The target is a short-chain dehydrogenase from the Bacteroidota/Chlorobiota group.

Target sequence: MGVVWITGASRGIGFATTEKFLSNGWQVVVLTRAIEKLEPLIEEYQGQLHICKLDLIQLDKVQLPNLPVDILINNAGALVNKPLSQVSIADLHKSYGVNVFGPYLLIQKLLPQFTEKAHIVNISSVGGIQGSLKFAGLSAYSSAKGAMNVLTECLQAEFEQETQWSFNALALGAVQTEMLKEAFPGLQAPLQPEQLSPFIFMFATTAHLVMRGKVLPVSMSTP

Starting nanobody, numbered sequentially along the chain: DVQLVESGGGLVQAGGSLRLSCAASGFTLDPYFMYWGRQAPGKGREWVSGIIFQVGPTDYAKSVKGRFTISRDNAKNTLYLQMNNLKPEDTALYYCARVEGGPNPKEYWGQGTQVTVSS

Predicted structure:
């Protein structure tokens, strides 16, 4: 039994992943701004779920639980969908703050709590991969996810010689989430969060044995 | 008892193809991360390709990408590695592995099947 830390756990992929870990006997520390959907899980999974209500861009103002980090899933995201001419400085602070600075500072703050074979999984986007198809309106989001991809590779290189830690990124395509609906009303994504959470669970609990420093594009395969 | 049995290896000329199989018993493939590794003489073990169940993303070592294809048949409980355009540097003992997840993941290995590529 291990301890997983998940950001952005109140909805979408983060919520589905939280449920998947809880149902498999893991202790889960969630870092989230909103707690309403998580409250029923506290009763169902007594002693397994630890909720930290916080905003990742204000991480320096919060004391985190003193629990080990076997797995960290940086799932919190902020999607800005605006033409370049309409992106405000506040939009940029939101996009980079949540998608880049949050994971960076959280990893930094949690370093003393990482266990021997800790696995850090950054939930990224295919739009952040160099050379991938880009979409109008997503420059703030996709560039932030590109930074997250590079950060993943950089941290693996930095800790490769001194630790057995693994840093990997999962670059997702479209998933039917509240964030996607808000940014692209009416868009139908091919994946639901509940279809993806078993994959994230298996990847987070197994893949670090043989994969380090990877940015893995996630696509559906047909049986 | 968990067992993994590889087959399909052999001697092949450069540019040729082989299809490796890994038959699983004592468990079903679909909830587990499975992968192929290889070990050349005097070298350490090298990761070749892996497949993660239901969603099915696959990944490949740079040296084999575009030439090798991993797949599985859940009905036959078998993992496959299709190897095309084989090169002498692909000569190795090929094995499949199942990973049991956790904070300290553990591997279960087959005994392997030898692939020898002549020039």

All structures and outcomes here are computed predictions, and none has been measured in a laboratory.

What happens on mutating the binder's Glu107 to Arg in CDR3, where contacts are unknown because the starting design cannot be reliably placed on the target?

Prediction: The charge reversal is expected to destabilize the complex and is not kept. This variant's placement is also uncertain, so contacts offer no explanation.

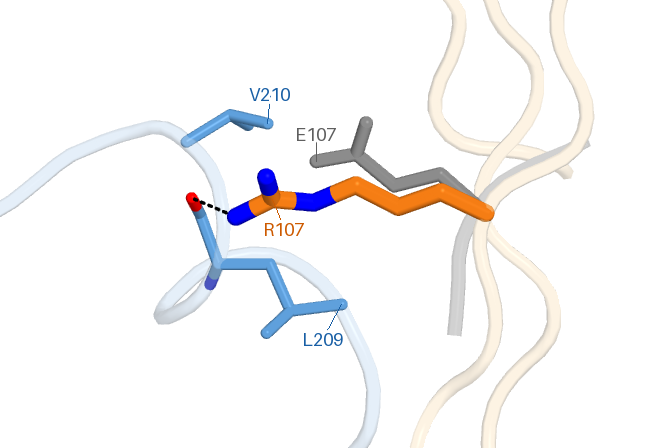
Glu107 to Arg with target Leu209 and Val210, showing the old side chain in gray, the new one in orange and target residues in blue. Throughout, dashed lines are the polar contacts of just the one model drawn; the text goes by what most predictions agree on, which may be fewer bonds.

What about Thr58 to Met in CDR2, with Gly102 to Leu and Pro105 to Trp in CDR3, all at positions without known contacts?

Prediction: Together they destabilize the modelled complex, and the starting sequence remains the working design. There is no dependable structure to suggest which mutation is responsible.

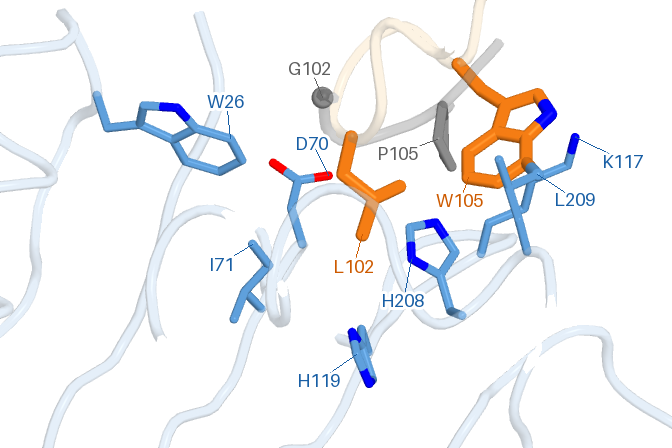
Gly102 to Leu and Pro105 to Trp, with target Trp26, Asp70, Lys117, His208 and Leu209.

How does Val55 to Trp fare, at another CDR2 position whose contacts are unknown?

Prediction: It is predicted to stabilize the complex greatly, and this variant becomes the working design. The binder now has a well-defined placement, with its Trp55 against target Phe199, Val218 and Met220. The large ring probably supplies a hydrophobic anchor that this version of the loop needs.

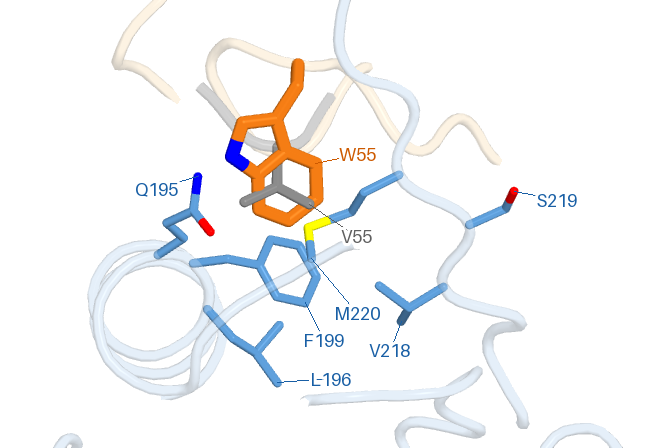
Val55 to Trp, with target Phe199, Val218 and Met220.

What follows from Pro57 to Met, Asn104 to Gln and Glu107 to Ile, where the old residues respectively rest on target Phe199, graze Lys117 and lie against Leu209?

Prediction: A large loss of computed stability results, and none is kept. The binder can no longer be placed reliably, and the three effects cannot be separated.

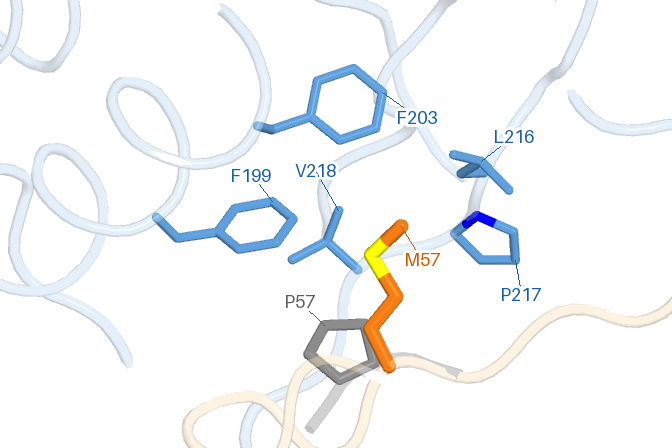
Pro57 to Met, with target Phe199, Phe203 and Leu216.

The binder's Pro57, in CDR2, rests on target Phe199. What does Pro57 to Val do alone?

Prediction: This variant destabilizes the modelled complex, so proline stays. Valine still meets target Phe199, but binder Ile52 gives up target Phe203, Met211 and Leu216 while gaining Met202. In the present loop, valine seems to disturb its neighbors' packing.

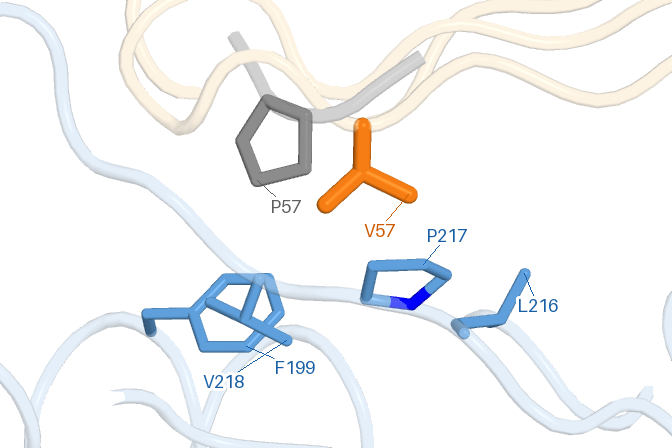
Pro57 to Val, with target Phe199, Leu216, Pro217 and Val218.

In CDR1, Phe33 lies against target Thr206, Ala207 and Val210. What is the effect of Phe33 to Tyr?

Prediction: The added hydroxyl is predicted to destabilize the complex severely, and phenylalanine is retained. No reliable placement remains. A plausible reason is that this largely nonpolar site lacks the room or a hydrogen-bond partner for the hydroxyl.

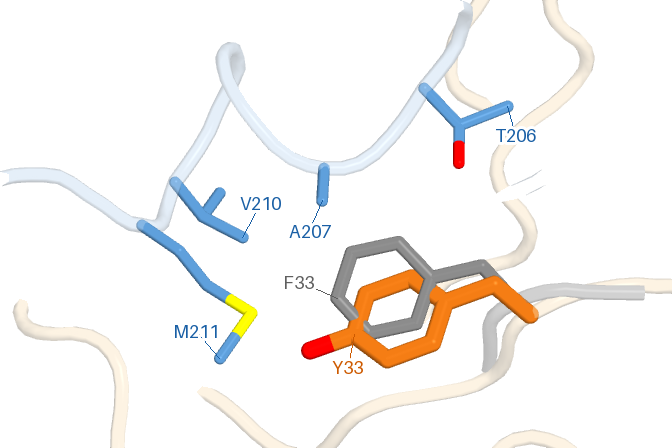
Phe33 to Tyr, overlaid on the working design's pose, with target Thr206, Ala207, Val210 and Met211.

Binder Asp59 forms a salt bridge with target Lys214 and touches Met211, while binder Glu100 grazes target Thr206 and binder Glu107 meets target Leu209. What comes of Asp59 to Trp, Glu100 to Val and Glu107 to Tyr?

Prediction: The complex is expected to be far less stable, so the working design stands. The new contacts are uncertain. Losing the salt bridge may contribute, although three negative charges disappear at once.

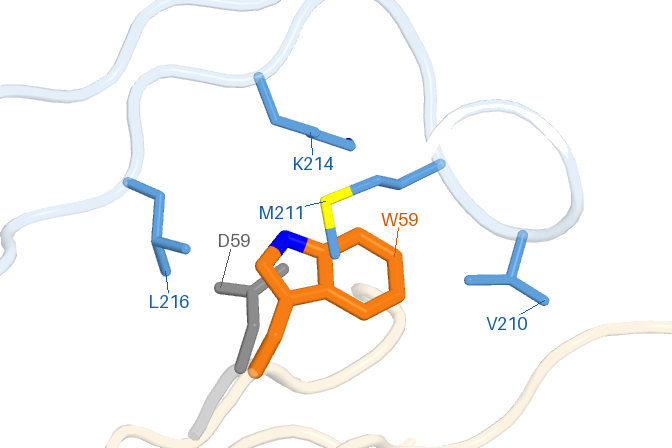
Asp59 to Trp, with target Val210, Met211, Lys214 and Leu216.

How about Pro57 to Leu, Asp59 to Val and Gly101 to Asn? The proline contacts target Phe199, the aspartate meets target Met211 and Lys214, and the glycine skims target Thr205 and Thr206.

Prediction: This set strongly destabilizes the computed complex and is dropped. The binder's position becomes unclear. Valine cannot form the salt bridge either, but the other two mutations could matter as much.

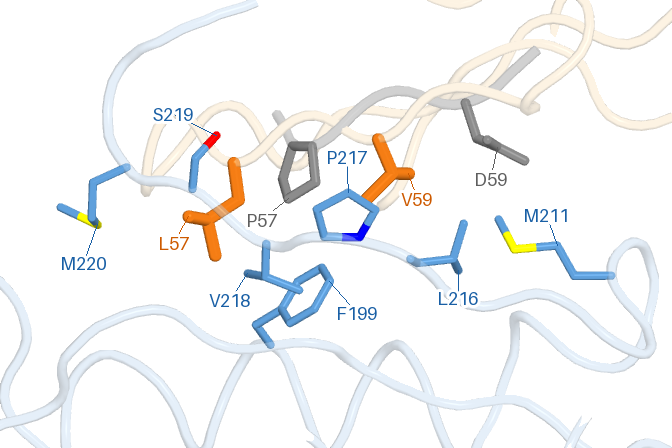
Pro57 to Leu and Asp59 to Val, with target Phe199, Met211 and Leu216.

What does Pro31 to Glu do in CDR1, where the proline only brushes target Met202?

Prediction: Glutamate is predicted to stabilize the complex and joins the working design. It too only brushes target Met202, and binder Ile52 loses contact with target Leu216, so the contacts do not explain the gain.

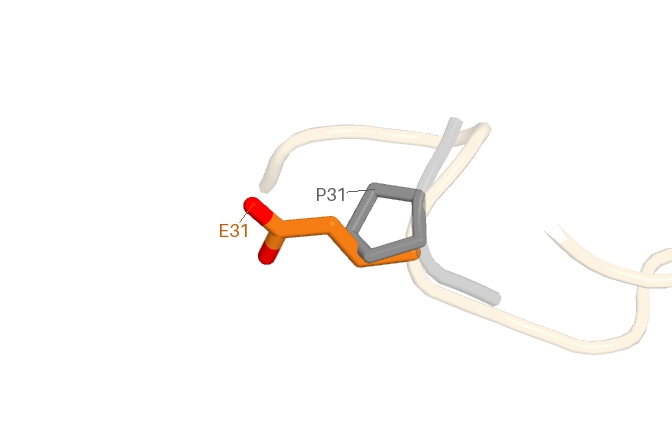
Pro31 to Glu, with no target residue near enough to draw.

In CDR2, Gln54 grazes target Pro223, Trp55 lies on target Phe199 and Met220, and Pro57 meets target Phe199 and Leu216. What happens with Gln54 to Pro, Trp55 to Gly and Pro57 to Val?

Prediction: The combination stabilizes the modelled complex, and all three are carried forward. Binder Pro54 now sits against target Pro198 and Phe199, while binder Phe53 loses those contacts and one with target Met202. The glycine scarcely reaches target Met220, and the valine keeps both of the old proline's partners. The loop appears to cover the same hydrophobic patch differently, which may be why it can spare tryptophan and accept valine.

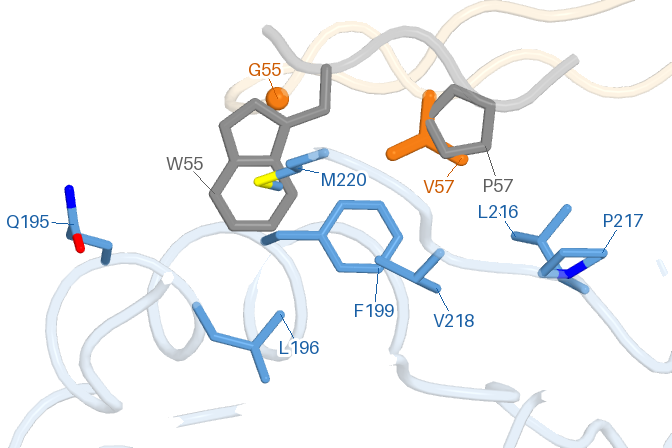
Trp55 to Gly and Pro57 to Val, with target Phe199, Leu216 and Met220.

What results from Phe33 to Tyr, Val57 to Leu and Lys106 to Gly? The phenylalanine contacts target Thr206, Ala207, Val210 and Met211, the valine contacts target Phe199 and Leu216, and the lysine just reaches target Leu209.

Prediction: Computed stability falls sharply, and the working design is unchanged. The variant has no dependable placement. Tyrosine alone had a similar effect earlier, making it the likeliest cause, though the others may contribute.

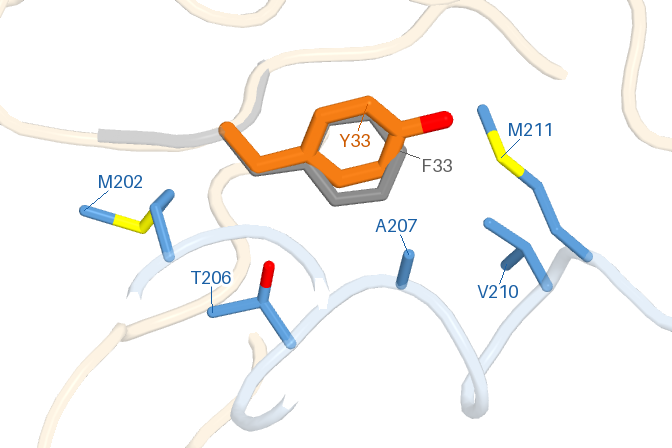
Phe33 to Tyr, overlaid on the working design's pose, with target Met202, Thr206, Ala207, Val210 and Met211.

In CDR3, Gly101 makes only glancing contact with target Thr205 and Thr206. How does Gly101 to Thr fare?

Prediction: Threonine is expected to stabilize the complex and is adopted. It fits against target Met202, Thr205 and Thr206. Binder Pro103 gains a backbone hydrogen bond to target His208, and binder Pro105 trades target Leu209 for Thr206. The small branched side chain probably fills space along the target helix and helps seat the loop.

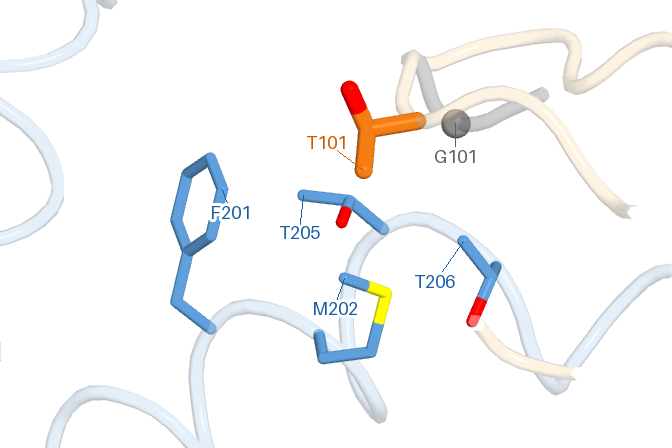
Gly101 to Thr, with target Phe201, Met202, Thr205 and Thr206.

What about Pro105 to Ser, where the CDR3 proline rests against target Thr206 and His208?

Prediction: Serine greatly destabilizes the predicted complex, so proline remains. The new contacts cannot be assigned. Proline may provide both nonpolar packing and a backbone constraint that serine lacks.

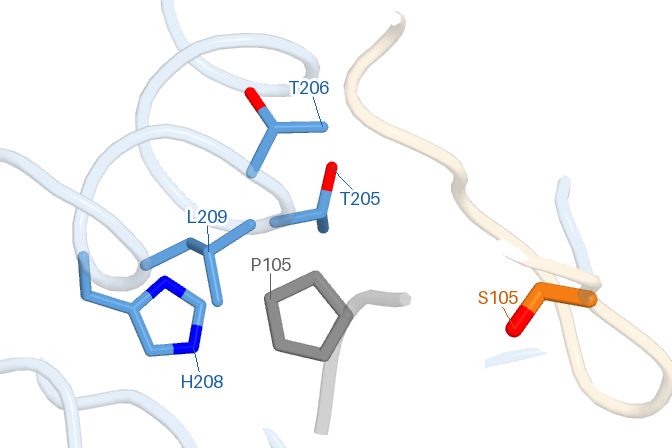
Pro105 to Ser, overlaid on the working design's pose, with target Thr205, Thr206, His208 and Leu209.

With binder Val57 touching target Phe199 and Leu216, what does Val57 to Pro do?

Prediction: The reversal is predicted to destabilize the complex, and valine stays. Proline keeps target Phe199 but loses Leu216, although binder Asn104 gains packing and a hydrogen bond with target Lys117. Since proline was favored earlier, the preference here probably depends on the surrounding loop.

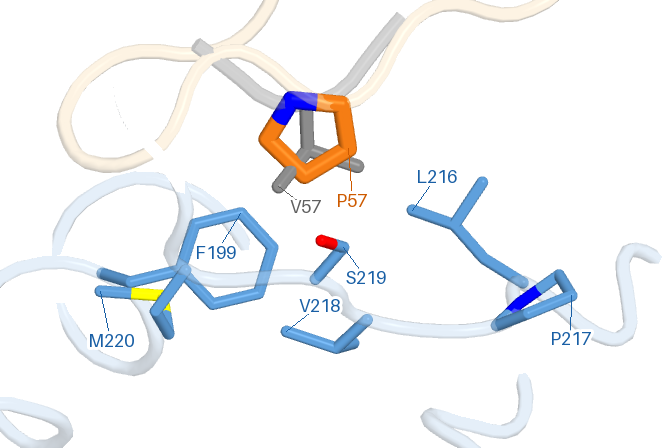
Val57 to Pro, with target Phe199, Leu216 and Val218.

The best design overall carries Pro31 to Glu, Gln54 to Pro, Val55 to Gly, Pro57 to Val and Gly101 to Thr, and is predicted to form a far more stable complex than the start.

Final sequence: DVQLVESGGGLVQAGGSLRLSCAASGFTLDEYFMYWGRQAPGKGREWVSGIIFPGGVTDYAKSVKGRFTISRDNAKNTLYLQMNNLKPEDTALYYCARVETGPNPKEYWGQGTQVTVSS

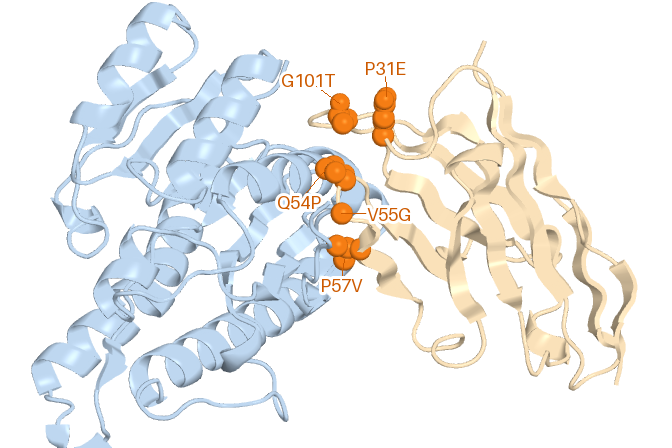
The whole final complex, with the target pale blue, the binder pale orange and side chains that differ from the start as orange spheres.

What does this target want from a binder?

The predictions favor nonpolar coverage of the target's helical surface from Pro198 to Val210 and the neighboring Met211 and Leu216. Binder Ile52, Pro54 and Val57 surround target Phe199, while the aromatic binder residues Phe33, Tyr35 and Trp47 meet target Val210. An acidic residue at binder position 59 pairs with target Lys214. In CDR3, the predictions favor a compact Thr101 and a rigid Pro105, with the backbones of Gly102 and Pro103 hydrogen-bonding to target Thr205 and His208. Binder Glu31 is also favored, for no evident reason.

In the binder, the predictions argue against tyrosine at 33, serine at 105 and arginine at 107, and less certainly against replacing Asp59, which changed only alongside other mutations. Positions 54, 55 and 57 are best chosen together: proline at 57 is preferred with Gln54 and Trp55, and valine with Pro54 and Gly55.